Redesigning a minibinder for a bacterial thiamine-binding protein

The target is an MTH1187 family thiamine-binding protein.

Target sequence: MKAVAEIQIIPIGSGTSVRPWVRRAQAIIAASDLVVQEHSFGTNVEGELETVFRVLREIHETLHAEGVVRLSSAIKIGTRTDKSPDLASKLRE

Starting binder: MSPAVEREFLRRLAQVRADFAGSEFPDDDAEEFAAHILVLVDDGSGDGATDNIRQSDFTAYIRSFGREILKLSAEELSAVVWKFIRANQ

The two are predicted to dock like this:
Amino acid sequence: MKAVAEIQIIPIGSGTSVRPWVRRAQAIIAASDLVVQEHSFGTNVEGELETVFRVLREIHETLHAEGVVRLSSAIKIGTRTDKSPDLASKLRE
Amino acid sequence: MSPAVEREFLRRLAQVRADFAGSEFPDDDAEEFAAHILVLVDDGSGDGATDNIRQSDFTAYIRSFGREILKLSAEELSAVVWKFIRANQ
Repeated sequence: MKAVAEIQIIPIGSGTSVRPWVRRAQAIIAASDLVVQEHSFGTNVEGELETVFRVLREIHETLHAEGVVRLSSAIKIGTRTDKSPDLASKLRE
Repeated sequence: MSPAVEREFLRRLAQVRADFAGSEFPDDDAEEFAAHILVLVDDGSGDGATDNIRQSDFTAYIRSFGREILKLSAEELSAVVWKFIRANQ
């Protein structure tokens, strides 16, 4: 099942700047199989729904293992079925 | 910051404030609120505006307003935030 999501990562109480942690999360996303589009206020991803959730889990586990004390994430995720291959089996497009 | 980016920054600031609207604003919430804002500043500026800003310093600044900071309009909050950011770049 294909999904589209916007991911924002909020490191809390970590060092002098939030930027290294945000960049670490971006690197984890970039190393995945997801299609990635960075925006001014977050990272948009497209791919398998299962992969989106796995990447989100990996971000939290990895950043905590590397020393972030508190981590919040803001996630907006969408899925749709009106353009799936199953619908196309009988349709002209 | 372009006008479109500035409008989106203000919209996201308003969302952060709304997420904390019911908070008694304990230190943990003030720290989280400040962190959300710093990420928005870094995202919106894209030029390393937050590179030299200690989270603890910005949190202390935010905390100095107490719960009253949650009553500011998005525009007022933005002005308060950027006053600190520009002074500390």

All structures and binding outcomes here are computed, and none has been measured.

Problem: Is V5L/D51E predicted to favour binding or disfavour it?

Solution: Neither, it seems, so the starting binder remains the parent. Binder Leu5 only grazes target Phe41, which Val5 packs against, while binder Glu51 keeps Asp51's salt bridge to target Arg19. Both mutations preserve side-chain character, which may be why little changes.

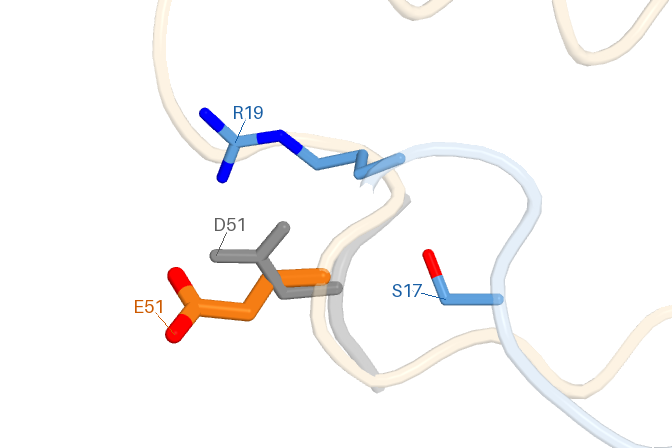
D51E near target Ser17 and Arg19, with the old side chain gray, the new one orange and target residues blue. Only one of the repeated predictions is pictured each time, with dashes for its possible hydrogen bonds; only those that persist from model to model count as bonds in the text.

Problem: Is E32Q/A35N likely to hurt the interaction?

Solution: Yes, it likely hurts. On the binder's second helix, Gln32 trades Glu32's salt bridge with target Arg70 for a hydrogen bond to target Ser72. Binder Asn35 adds one to the backbone of target Pro11, but binder Asp28 loses its bond to Arg70. The new neutral contacts may not repay the lost charge pairing.

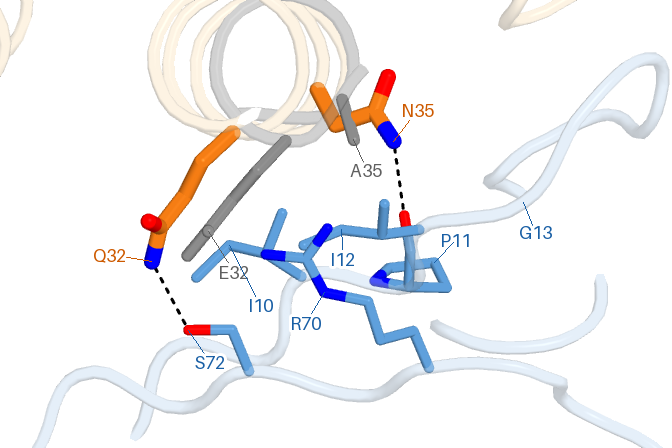
E32Q/A35N near target Pro11, Ile12, Arg70 and Ser72.

Problem: Would R12L/E32R be expected to give a better binder?

Solution: No, a worse one, with no reliable pose. In the parent, binder Arg12 on the first helix forms a salt bridge with target Glu6, which leucine cannot do. Binder Arg32 would also put a positive charge beside target Arg70, so either mutation could be responsible.

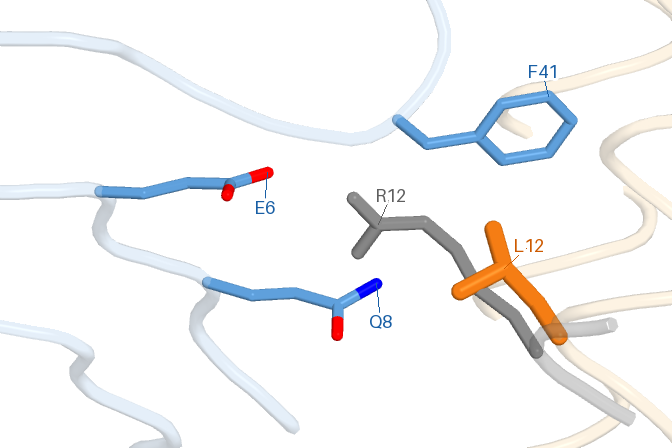
R12L near target Glu6, Gln8 and Phe41.

Problem: Would L38Q/G44S make predicted binding worse or better?

Solution: Better, and this becomes the parent. On the second helix, Gln38 gives up Leu38's packing on target Val18, while Ser44 packs against target Phe41, which Gly44 hardly reaches. Binder Glu32 and Asp51 gain hydrogen bonds to target Ser72 and Ser17, respectively. These additions may outweigh the lost packing.

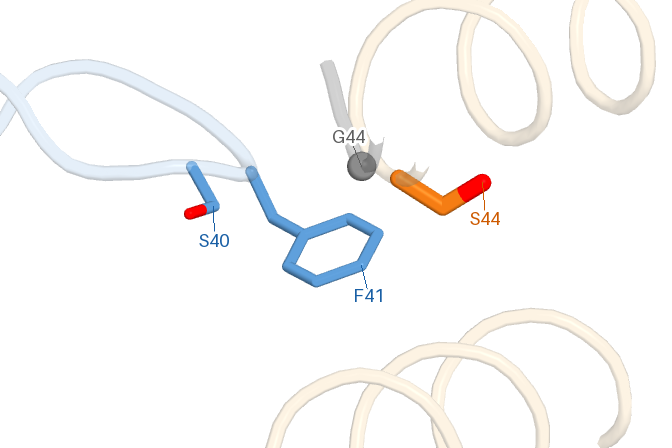
G44S near target Ser40 and Phe41.

Problem: Is E31M/I53V predicted to strengthen or weaken binding?

Solution: It is predicted to weaken it greatly, leaving no trustworthy pose. Binder Glu31, on the second helix, packs on target Ile12 and pairs with target Arg70, whereas the binder's loop residue Ile53 merely brushes target Thr16. The missing charge is the likelier cause.

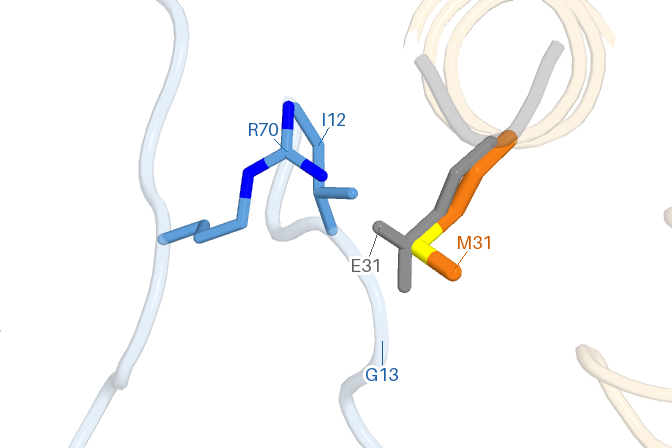
E31M near target Ile12, Gly13 and Arg70.

Problem: Does D42Y/D43M make the binder stick better in the model?

Solution: Yes, predicted binding improves greatly, making this the new parent. Binder Asp42 scarcely meets the target, but Tyr42 lies against Val18, Arg19 and Val22 on a target helix. Binder Met43 packs on target Phe41 and Gly42, where Asp43 meets Ser40 and Phe41. Binder Gln38 now reaches Val18 too. Larger, uncharged side chains probably cover this greasy surface better than aspartates, though the two share the credit.

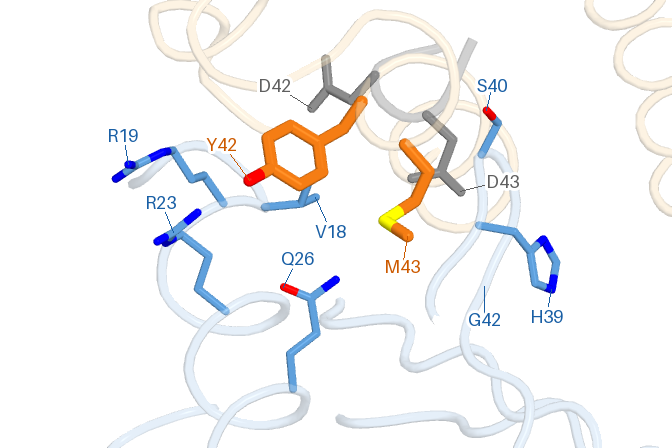
D42Y/D43M near target Val18, Arg19, Ser40 and Gly42.

Problem: Does the model suggest F9Y/Q38K favours or disfavours binding?

Solution: It strongly disfavours it. Binder Tyr9 packs on target Phe41 just as Phe9 does. Binder Lys38, however, leaves target Val18 to bond with the backbone of target Thr16, and binder Gln55 loses its hydrogen bonds to target Ser14 and Thr16. Disturbing the grip on this loop may be the cost.

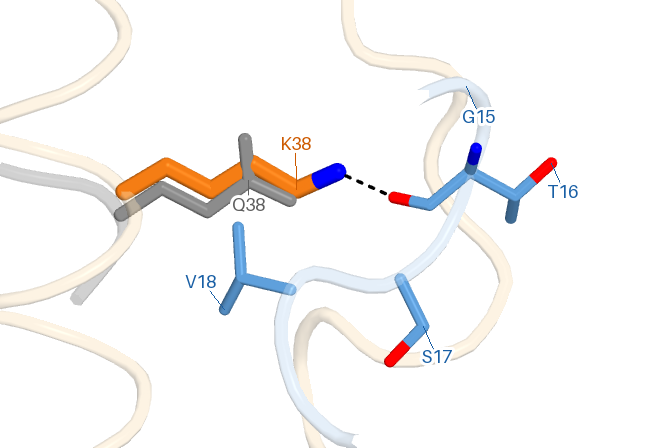
Q38K near target Thr16 and Val18.

Problem: Is R12H/D51E likely to harm the interaction?

Solution: Yes, probably severely. Binder His12 still touches target Phe41 but exchanges the salt bridge to target Glu6 for a hydrogen bond to target Gln8. Binder Glu51 loses Asp51's contacts with target Ser17 and Arg19. D51E appeared tolerated in the first round, which points toward His12, but here both salt bridges disappear.

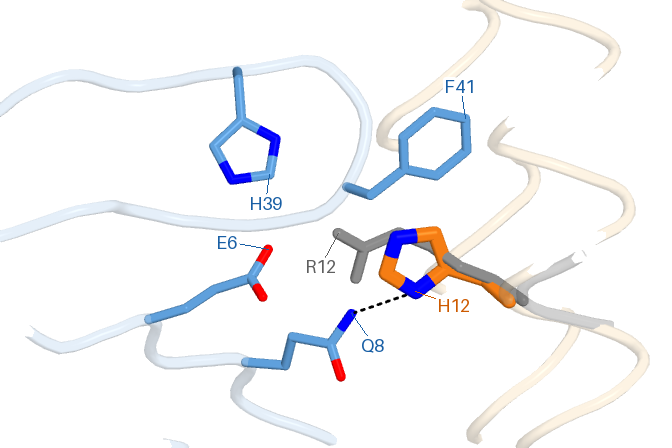
R12H near target Glu6, Gln8 and Phe41.

Problem: Would ordering V5I/A30V be expected to give a better binder?

Solution: Yes, a better one, and both mutations carry forward. Binder Ile5 packs on target Phe41 like Val5, and neither Ala30 nor Val30 on the binder touches the target consistently. Isoleucine may fit more snugly, but the contacts do not explain the gain.

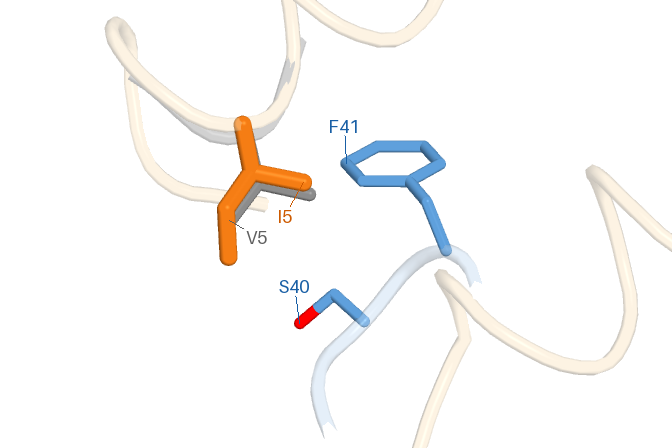
V5I near target Ser40 and Phe41.

Problem: Hypothetically, would D28N/Y42D make binding worse or better?

Solution: Much worse, by prediction. Binder Asn28 keeps Asp28's backbone hydrogen bond to target Arg70 but loses the salt bridge. Binder Asp42 gains a salt bridge to target Arg19 yet no longer reaches target Val22. The new charge pair apparently cannot make up for losing both an acid and an aromatic ring.

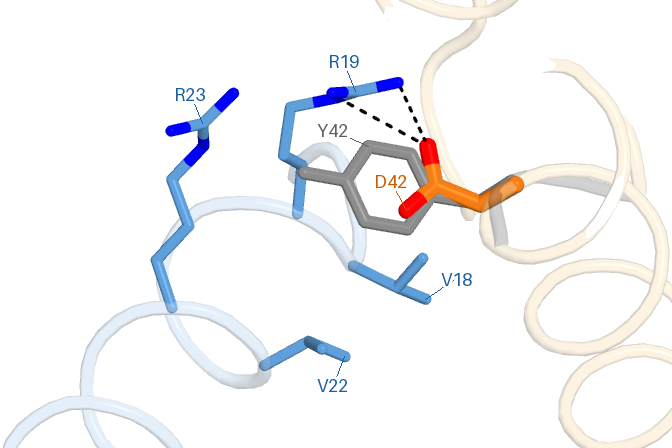
Y42D near target Val18, Arg19 and Val22.

Problem: Is the F9L/R12I variant predicted to bind more strongly or more weakly?

Solution: Far more weakly. Binder Leu9 loses Phe9's steady contact with target Phe41. Binder Ile12 still packs there but cannot pair with target Glu6, suggesting that hydrophobic contact alone does not replace arginine.

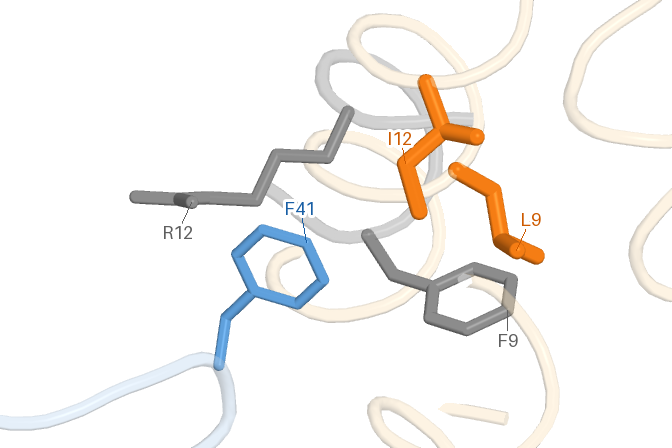
F9L/R12I near target Phe41, with the old binder laid onto the new pose.

Problem: Should E31Y/D47E help the binder stick to the target?

Solution: No, predicted binding becomes much worse. Binder Tyr31 only skims target Arg70, losing Glu31's salt bridge. In the binder's loop, Glu47 keeps Asp47's bridge to target Arg23 and adds one to target Arg19. Salt bridges do not seem interchangeable here.

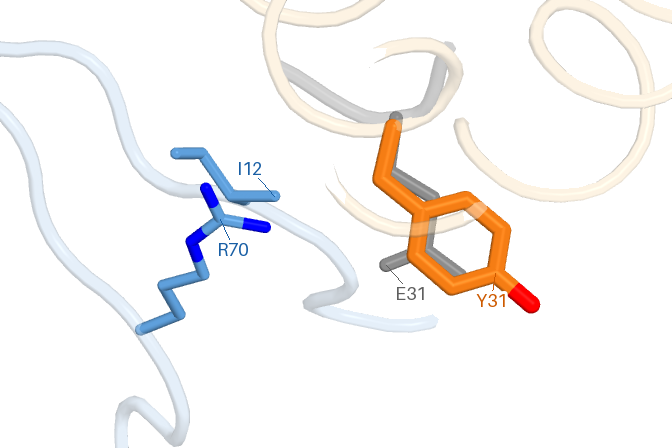
E31Y near target Ile12 and Arg70.

Problem: Is E8Y/R12M expected to favour binding or disfavour it?

Solution: To disfavour it heavily. On the first helix, Tyr8 retains Glu8's packing on target Phe41 and hydrogen-bonds to target Glu6. But binder Met12 loses Arg12's contacts with both, and binder Phe9 and Ser44 slip off Phe41. A neutral hydrogen bond is probably a poor substitute for the salt bridge.

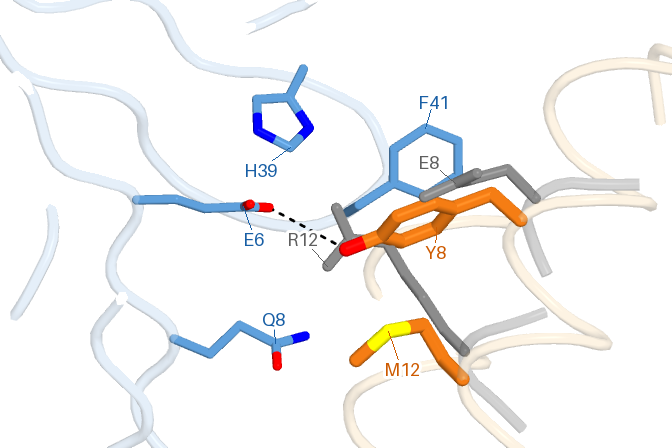
E8Y/R12M near target Glu6, Gln8 and Phe41.

Problem: Is E8M/D28Y likely to hurt the interaction with the target?

Solution: Yes, it likely does. Binder Met8 preserves the packing on target Phe41, while binder Tyr28 makes no lasting contact. Losing Asp28's hydrogen bond and salt bridge to target Arg70 is the most plausible explanation.

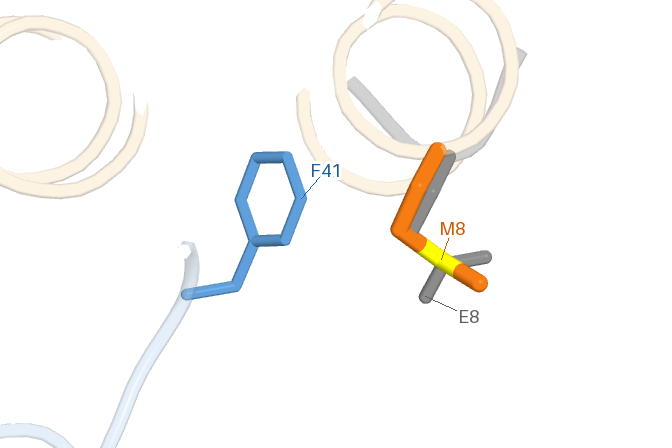
E8M near target Phe41.

Problem: Would E31G/A35E give a better binder, according to the predictions?

Solution: No, a far worse one that finds no dependable pose. Binder Gly31 removes a partner for target Arg70 and may loosen the helix. Binder Glu35 would place a charge where Ala35 sits against hydrophobic target Ile12.

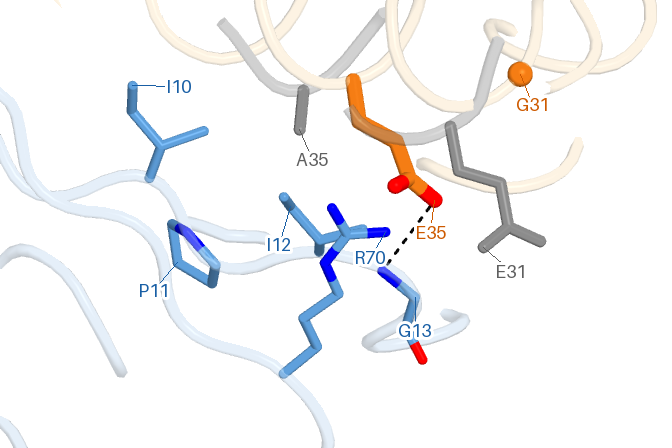
E31G/A35E near target Ile12 and Arg70.

Problem: Would I5W/E8Y make modelled binding worse or better?

Solution: Much worse. Binder Trp5 and Tyr8 both still pack on target Phe41, but farther away binder Asp51 and Gln55 lose backbone hydrogen bonds to target Ser17 and Thr16, respectively. Two bulky rings may shift the binder, although the local contacts show no clear fault.

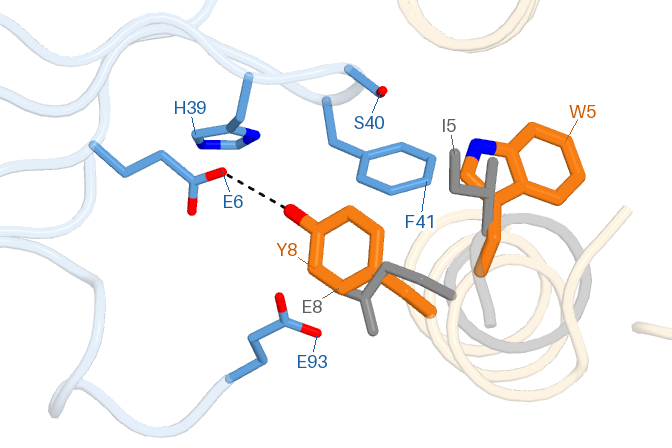
I5W/E8Y near target Glu6, Ser40 and Phe41.

Problem: Is E8I/E31T predicted to strengthen or weaken binding?

Solution: To weaken it sharply. Binder Ile8 keeps the contact with target Phe41. Binder Thr31 packs on target Ile12 but gives up the salt bridge to target Arg70, again suggesting that this position needs its charge.

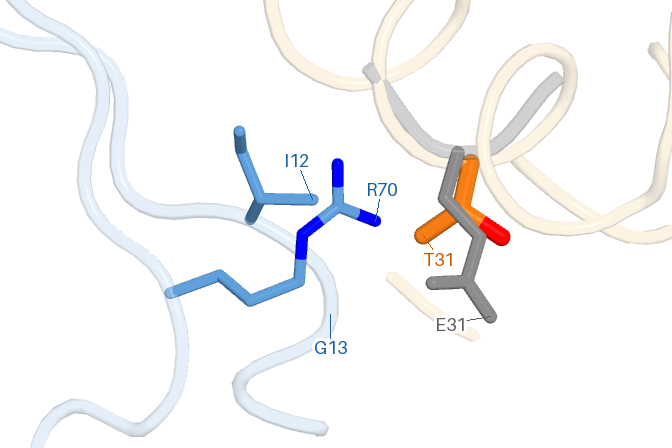
E31T near target Ile12 and Arg70.

Problem: Does F9L/E31I improve the binder's predicted hold?

Solution: No, it makes it far worse. Binder Leu9 does pack on target Phe41 this time, but binder Ile31 hardly reaches target Arg70, and binder Asp28 loses its backbone bond to that arginine. The damage probably centres there.

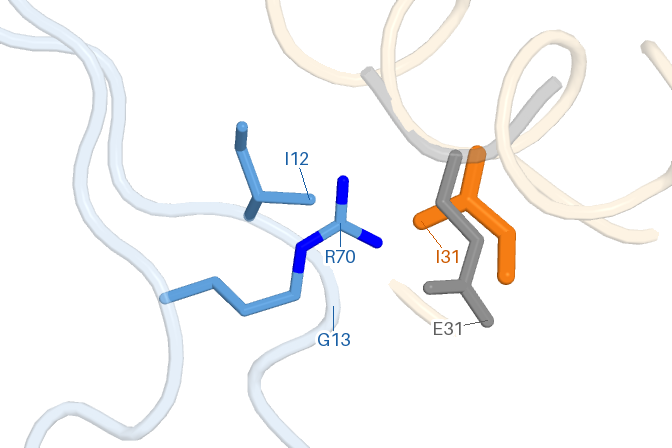
E31I near target Ile12, Gly13 and Arg70.

Problem: Do the predictions say I53V/R54Y favours or disfavours binding?

Solution: It disfavours it. In the binder's loop, Val53 stays peripheral like Ile53, while Tyr54 packs on target Thr16, which Arg54 only brushes. Binder Asp51 loses its backbone bond to target Ser17, so the new packing may come at the expense of the loop's fit.

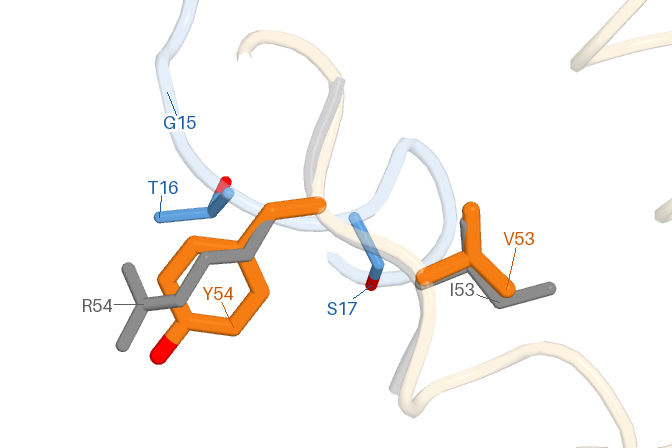
I53V/R54Y near target Gly15, Thr16 and Ser17.

The best design is the parent from round nine, V5I/A30V/L38Q/D42Y/D43M/G44S, which has a confidently modelled interface and is predicted to bind far better than the start.

Final binder: MSPAIEREFLRRLAQVRADFAGSEFPDDDVEEFAAHIQVLVYMSSGDGATDNIRQSDFTAYIRSFGREILKLSAEELSAVVWKFIRANQ

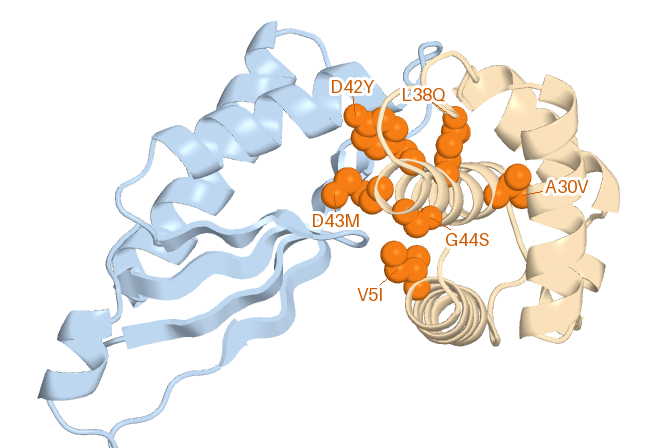
The whole final complex, with the target pale blue, the binder pale orange and side chains that differ from the start as orange spheres.

Mutations came in pairs, so what this target wants at any one position is an inference. The predictions favour acids at binder positions 28, 31 and 32 around target Arg70, and arginine at binder position 12 facing target Glu6. Every variant that replaced one of these fared worse.

They also favour covering the target's hydrophobic patches: binder Tyr42 over target Val18 and Val22, and binder Ile5, Phe9, Met43 and Ser44 around target Phe41. Binder Ala35 offers a small nonpolar contact to target Ile12, and binder Gln38 a neutral side chain beside Val18. Binder Asp47 and Asp51 meet target Arg23 and Arg19, while binder Gln55 hydrogen-bonds along the target loop around Ser14.

The predictions argue against paired bulky rings at binder positions 5 and 8, lysine at 38, a return to aspartate at 42, and trading an established salt bridge for a new contact elsewhere.